The starting design is a 120-residue nanobody that sits against helices of FliS, a flagellar secretion chaperone from Vibrio. All structures and outcomes here come from computed models of the interface, and no affinity has been measured.

Target sequence: MNSKFSKYRRNQLSELQGQSKFQLVARLYTEMIRRLERCEYLYSNKLSFTSNDFFKGKSESLGKVIQISQYLIETSDSSADEEISMLFIKMYSYIYQNAKLANNSLDADALRRAKAMAIKLPEVWETIPQDKRF

Starting nanobody: QVQLQESGGGLVQPGGSLRLSCTASESNLILIRMGWYRQISGKERELVARIGGLSGTTDYSDSVKGRFTITRDNTKNTVYLQMNSLKRGDTAVYYCNALLFYEGEVYNIWGQGTQVTVSS

A model of the two together, with the target as the first chain:
């Protein structure tokens, strides 16, 4: 009796096959925002962590933001619509730059700037007509 | 504000070599990609080679693969195009192009162009 297992596997494959680049990008935005919020939590609660745990947590969270924003910059350059791609590359580059600043220091303003821009990404992304989504 | 400084063109015989360079004029920028396009007389500008400023990933047109090599020096915001085994069909104006982030904006910037002439 493997009907239940086959349904589970079929749902997994359907989800993977149904995911567009648009849906993958949206998930990457959510992950960046989550990591930036984690970093804010660390900054606001620094005394609740050992120095080692605080800096490890900060570097892991901001390192992921840097990695994701770099990936998004590099993959958006091949977009068919230059004006739309340059808008998103600008937003991603802003996040990248400020995440690096925050990672290299305890610059809370850089962290705030990176988060403020990252929060805008899903909103702007949802305004893109489906036939122009890259 | 940000400008590209090109050098290295000239006249060379078939089978010869040239090295082009291109430098972005400012510091405190993110170099997203940089590379070379060429315009053969009577044709549209075409990609020759480019390199990712963050990843270092290279992309070459089929007509130059194995003969041209693009490299970068991120400490100087400079890319180089080593052109070996030059052919008469490589004669063109070569333009440096950069996509970069500077002072909150993204710029797609072109150099002035440098003539490469392959002739015997």
């Amino acid at each position: 009796m493997n009907s239940k297992f086959s349904k589970y596997r079929r749902n997994q494959l359907s989800e993977l096959q149904g995911q567009s680049k648009f849906q993958l990008v949206a998930r990457l935005y959510t992950e960046m925002i989550r990591r930036l919020e984690r970093c804010e939590y660390l900054y606001s609660n620094k005394l609740s962590f050992t120095s080692n745990d605080f800096f490890k947590g900060k570097s892991e969270s901001l390192g992921k933001v840097i990695q994701i924003s770099q990936y998004l910059i590099e993959t958006s350059d091949s977009s068919a619509d230059e004006e739309i791609s340059m808008l998103f590359i600008k937003m991603y580059s802003y996040i990248y730059q400020n995440a690096k600043l925050a990672n290299n220091s305890l610059d809370a303003d850089a962290l705030r700037r990176a988060k403020a821009m990252a929060i805008k990404l899903p909103e702007v992304w949802e305004t893109i007509p489906q036939d122009k989504r890259f | 504000q940000v400008q590209l400084q090109e050098s290295g063109g000239g006249l060379v015989q078939p089978g010869g070599s040239l090295r082009l360079s291109c430098t972005a004029s400012e510091s405190n920028l993110i170099l997203i990609r940089m590379g070379w396009y060429r315009q053969i007389s009577g044709k549209e500008r075409e990609l020759v080679a480019r390199i990712g400023g963050l990843s270092g990933t290279t992309d070459y047109s089929d007509s130059v693969k194995g003969r041209f090599t693009i490299t970068r020096d991120n400490t100087k915001n400079t890319v180089y195009l080593q052109m070996n085994s030059l052919k008469r069909g490589d004669t063109a104006v070569y333009y440096c192009n950069a996509l970069l982030f500077y002072e909150g904006e993204v710029y797609n910037i072109w150099g002035q162009g440098t003539q490469v002439t392959v002739s015997s």

Residues are numbered sequentially along each chain, not by an antibody scheme. In the binder's CDR1, I30 rests on target S93 and Y96, I32 meets target I73, and R33 forms a salt bridge with target D77. CDR2 lies against target Q70, I73, E74 and Y96, while CDR3 covers target M86, I89, K90, S93 and Y94. Each trial edits the current lead, initially this design, and is compared with it.

Trial 1. The binder's G52, in CDR2, has no steady contact with the target. What does G to R at position 52 do?

Prediction: The variant is predicted to bind far better and becomes the current lead. R52 lies against target E74, hydrogen-bonds to its backbone and forms a salt bridge with target D77. A long, positive side chain probably suits this acidic patch, which glycine cannot reach.

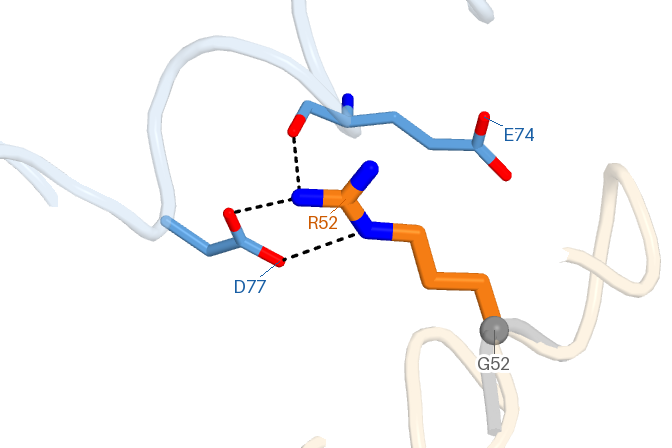
G to R at position 52 beside target E74 and D77, with the old side chain gray, the new one orange and target residues blue. Dashes in these pictures mark polar contacts in a single prediction; only those that persist from model to model count as bonds in the text.

Trial 2. In CDR3, binder F101 rests on target K90, S93, Y94 and Q97, G104 grazes target K90, and N108 hydrogen-bonds to target E82. What follows from F to Y at position 101, G to L at 104 and N to E at 108?

Prediction: This combination underperforms in silico and is dropped. Y101 keeps only target S93, L104 meets target Y94, and E108 sits near the like-charged target E82. Repulsion may contribute, but the edits cannot be judged separately here.

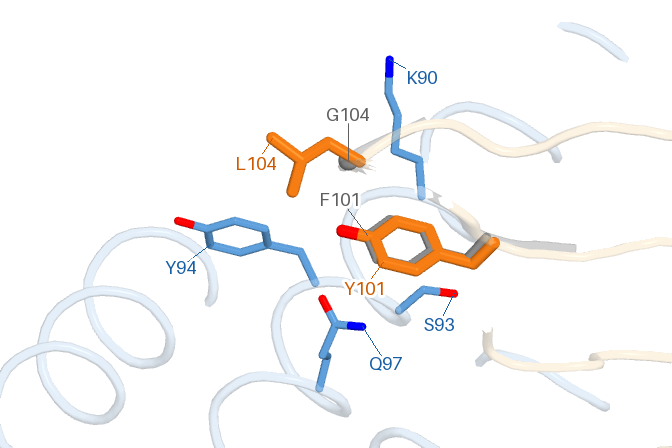
F to Y at 101 and G to L at 104, with target K90, S93, Y94 and Q97.

Trial 3. Binder R52 engages target E74 and D77. How does R to K at position 52 compare?

Prediction: Expected affinity is about the same, and the current lead keeps R52. Lysine retains the contacts with target E74 but lacks the salt bridge, suggesting that positive charge and reach matter more than that particular pairing.

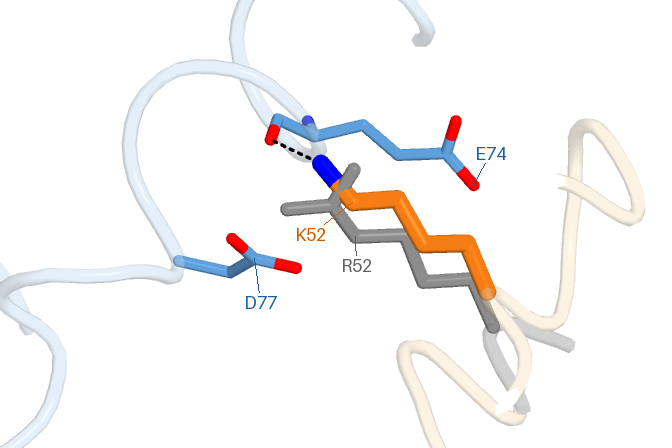
R to K at 52, with target E74 and D77.

Trial 4. The ring of binder F101 lies on target K90, S93, Y94 and Q97. What about F to K at position 101?

Prediction: The edit is expected to reduce affinity sharply and is discarded. The model finds no reliable placement for the nanobody. Lysine probably loses the ring's broad contact while bringing positive charge near target K90.

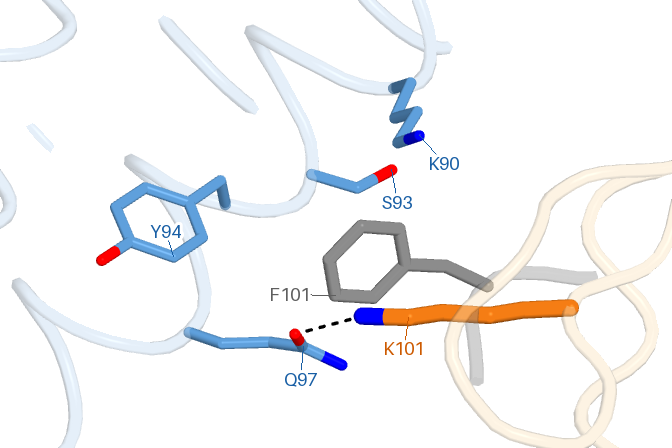
F to K at 101, with target K90, S93, Y94 and Q97.

Trial 5. Binder I32, in CDR1, makes a hydrophobic contact with target I73. What happens with I to F at position 32?

Prediction: The variant is predicted to bind far worse, so I32 stays. Its docking is uncertain. Both residues are hydrophobic, so the likely difficulty is the ring's size or shape.

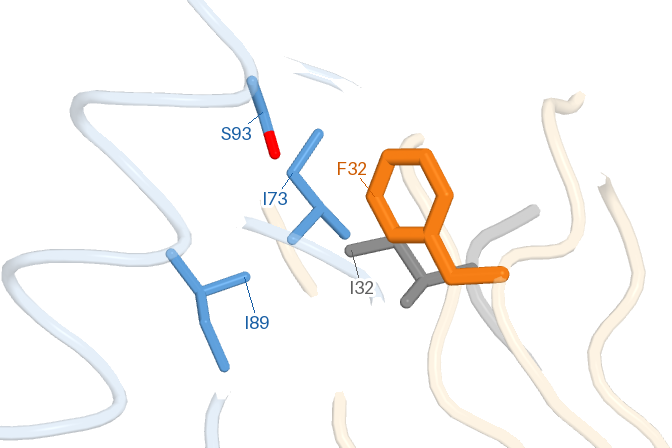
I to F at 32, with target I73, I89 and S93.

Trial 6. Binder S55, in CDR2, hydrogen-bonds to target E74 through both side chain and backbone. How does S to F at position 55 fare?

Prediction: It underperforms badly in silico and is set aside. No dependable complex emerges. Phenylalanine lacks serine's hydroxyl and may also crowd the loop away from target E74.

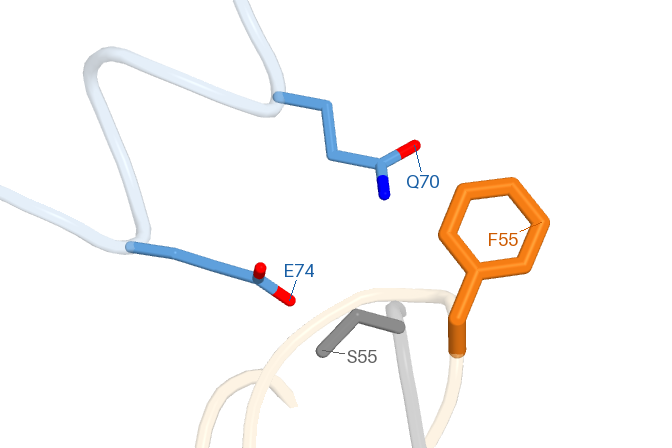
S to F at 55, overlaid on the earlier pose, with target Q70 and E74.

Trial 7. Binder R52 and S55 hold target E74, R52 also pairs with target D77, and E105 in CDR3 forms a salt bridge with target K90. What comes of R to N at position 52, S to F at 55 and E to K at 105?

Prediction: A large drop in affinity is expected, and none is kept. The binding geometry is unresolved. F55 was already damaging alone, so this says little about the other edits.

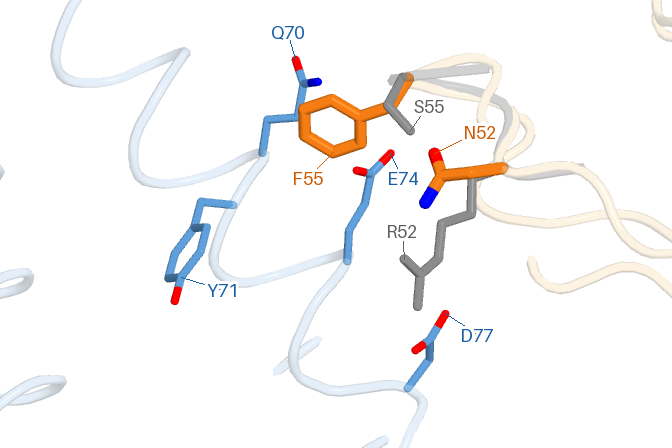
S to F at 55 and R to N at 52, overlaid on the earlier pose, with target Q70, Y71, E74 and D77.

Trial 8. Binder L99, in CDR3, leans on target M86. What is the effect of L to S at position 99?

Prediction: The design is predicted to bind worse, and L99 remains. Serine makes no lasting target contact, probably being too short and polar to cover the methionine.

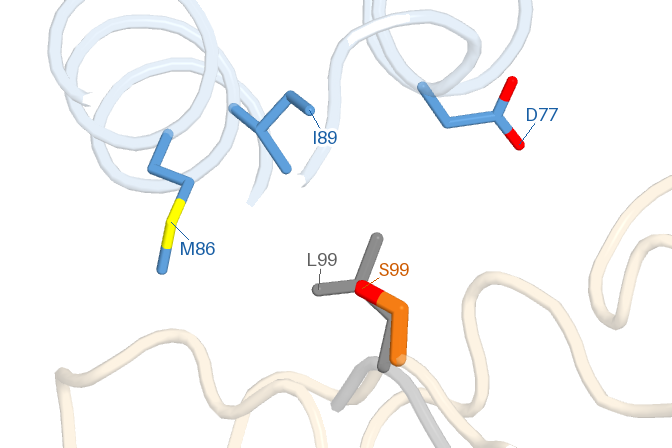
L to S at 99, with target D77, M86 and I89.

Trial 9. In the current lead, binder R33 only brushes target D77, L99 meets target M86, and G104 grazes target K90. What about R to N at position 33, L to R at 99 and G to V at 104?

Prediction: Together they underperform by a wide margin in silico and are dropped. N33 hydrogen-bonds to target D77, and V104 meets target Y94. R99 leaves target M86 to touch I89, hydrogen-bond to the D77 backbone and pair with E82. These plausible contacts do not explain the loss.

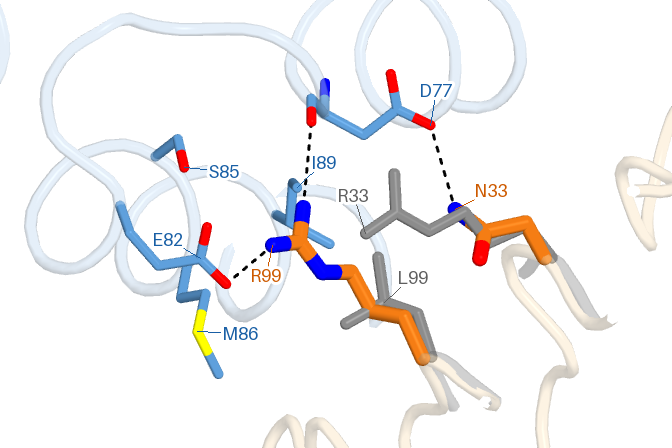
L to R at 99 and R to N at 33, with target D77, E82, S85, M86 and I89.

Trial 10. Binder S55 hydrogen-bonds to the acidic target E74. What does S to R at position 55 do?

Prediction: It is expected to reduce affinity greatly, so serine stays. The model cannot settle on a placement. Complementary charge apparently does not compensate for bulk here.

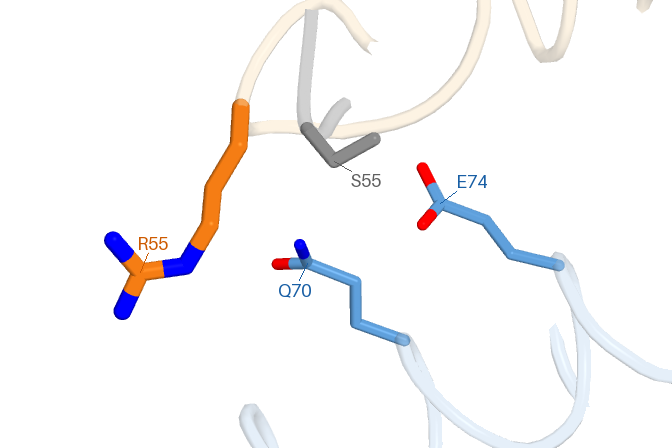
S to R at 55, overlaid on the earlier pose, with target Q70 and E74.

Trial 11. With binder S55 still bonded to target E74, how does S to H at position 55 compare?

Prediction: This variant is also predicted to bind far worse and is discarded. Its position on the target is uncertain. Histidine can form hydrogen bonds, so the three substitutions together suggest a need for serine's small size and geometry.

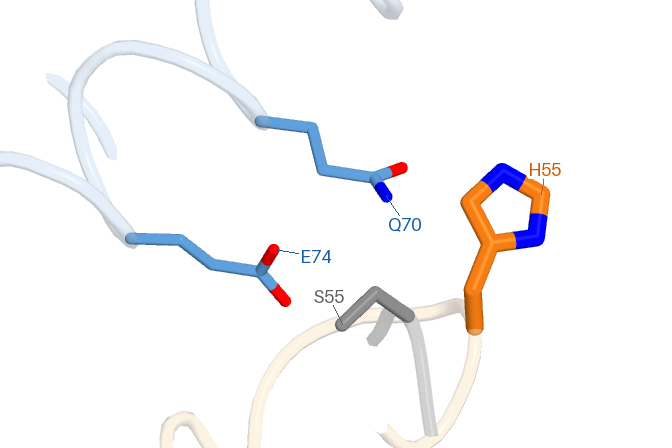
S to H at 55, overlaid on the earlier pose, with target Q70 and E74.

Trial 12. Binder L54, in CDR2, rests on target Q70, I73 and Y96, F101 covers target K90, S93, Y94 and Q97, and E105 pairs with target K90. What follows from L to D at position 54, F to A at 101 and E to G at 105?

Prediction: The set underperforms in silico and is not kept. The nanobody shifts: D54 meets target E74 and T75, A101 skims target I73 and S93, and G105 makes a backbone hydrogen bond to target S93. Binder I30 gains target Q70, I73 and E74, but binder R52 loses E74 and S55 loses its backbone bond. Removing hydrophobic surface and a salt bridge together may unseat the original arrangement.

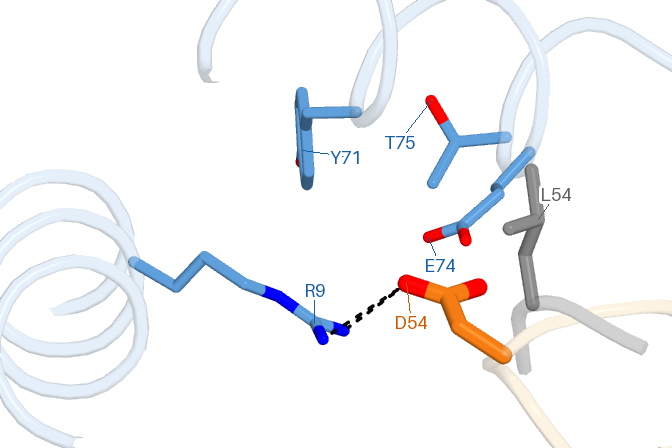
L to D at 54, with the old binder overlaid on the new pose, beside target R9, Y71, E74 and T75.

Trial 13. Binder R52 contacts both target E74 and D77. What happens with R to Y at position 52?

Prediction: Lower affinity is expected, so arginine remains. Tyrosine still lies against target E74, without the backbone hydrogen bond or the salt bridge. Since lysine was tolerated, the missing positive charge is a likely cause.

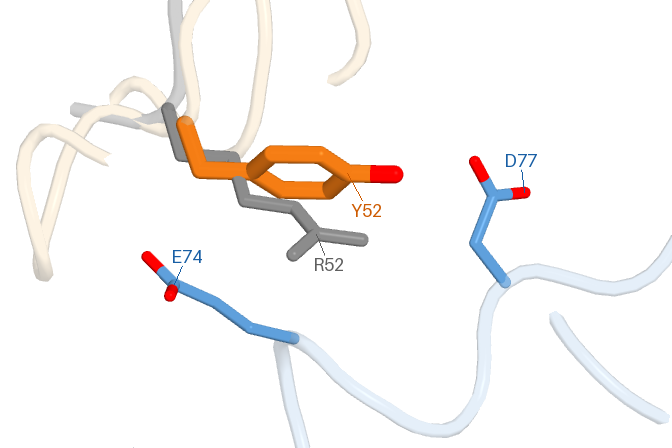
R to Y at 52, with target E74 and D77.

Trial 14. Binder L99 meets target M86, while G104 grazes target K90 and E105 pairs with it. What about L to I at position 99, G to H at 104 and E to S at 105?

Prediction: The variant is predicted to bind worse and is set aside. I99 retains target M86 and H104 reaches target Y94, but S105 only brushes target K90. The lost salt bridge is a plausible cause, though not isolated.

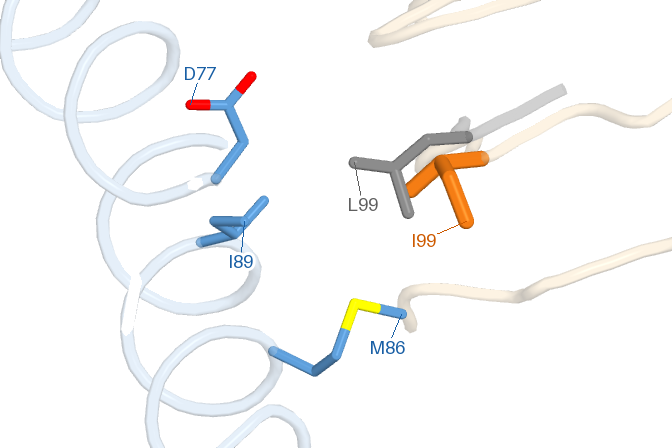
L to I at 99, with target D77, M86 and I89.

Trial 15. Binder F101 lies on target K90, S93, Y94 and Q97. How does F to Y at position 101 fare alone?

Prediction: It outperforms the current lead in silico and is carried forward. Y101 rests on target K90 and S93, and this narrower footprint does not explain the gain. A ring with a hydroxyl may suit these polar surroundings. The loss in trial 2 probably involved the accompanying edits.

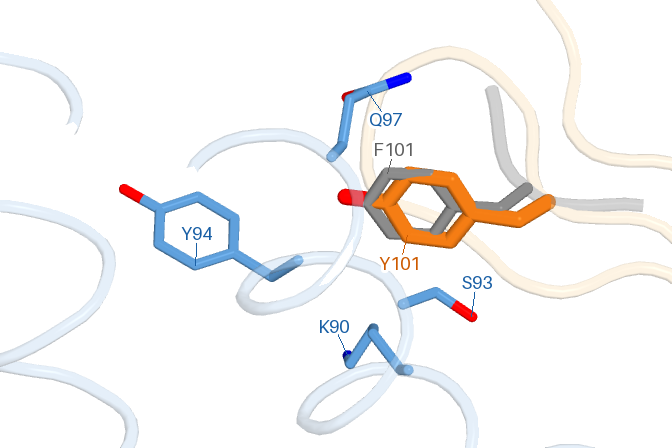
F to Y at 101, with target K90, S93, Y94 and Q97.

Trial 16. Binder L54 rests on target Q70, I73 and Y96 and makes a backbone hydrogen bond to target E74. In CDR3, E103 has no steady target contact and G104 grazes target K90. What comes of L to F at position 54, E to R at 103 and G to N at 104?

Prediction: These edits are expected to enhance affinity, and all are kept. F54 preserves leucine's contacts and also lies against target E74. R103 stays unengaged, and N104 skims target K90, Y94 and Q97. Binder I30 loses target S93, and R52 loses its bond to the target E74 backbone. The broader ring may help, but no edit can be credited alone.

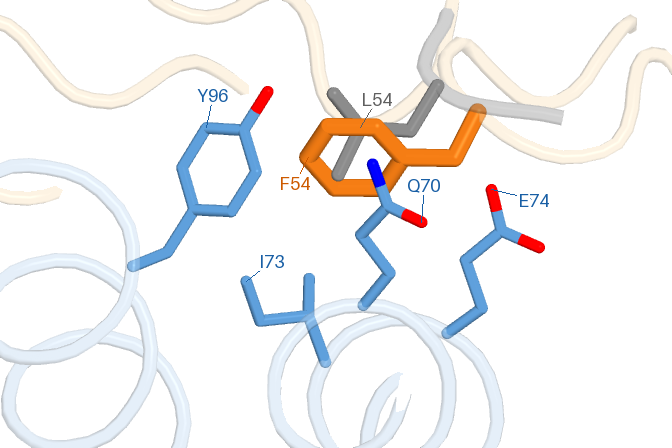
L to F at 54, with target Q70, I73, E74 and Y96.

This is the best design overall, carrying R52, F54, Y101, R103 and N104, and it is predicted to bind far better than the start, with a confidently modelled interface.

Final nanobody: QVQLQESGGGLVQPGGSLRLSCTASESNLILIRMGWYRQISGKERELVARIRGFSGTTDYSDSVKGRFTITRDNTKNTVYLQMNSLKRGDTAVYYCNALLYYRNEVYNIWGQGTQVTVSS

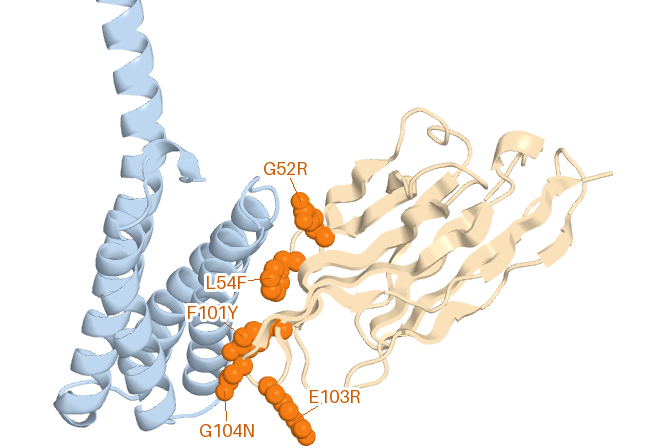
The final complex, with the target pale blue, the binder pale orange and side chains differing from the start as orange spheres.

Against this target, the predictions favor a long, positive side chain at binder position 52, facing target E74 and D77, and a small serine at 55 bonding to E74. They favor hydrophobic cover for target I73 and Y96, supplied by binder I30, I32 and F54, and for target M86 and I89, where binder L99 and V106 contribute. Binder position 101 does best with an aromatic ring, preferably tyrosine, over target K90 and S93. The salt bridges from binder R33 to target D77 and binder E105 to target K90 seem worth keeping, though neither was tested alone. The predictions argue against bulk at binder position 55, phenylalanine at 32, tyrosine at 52, serine at 99, lysine at 101 and, more tentatively, an acid at 108 beside target E82.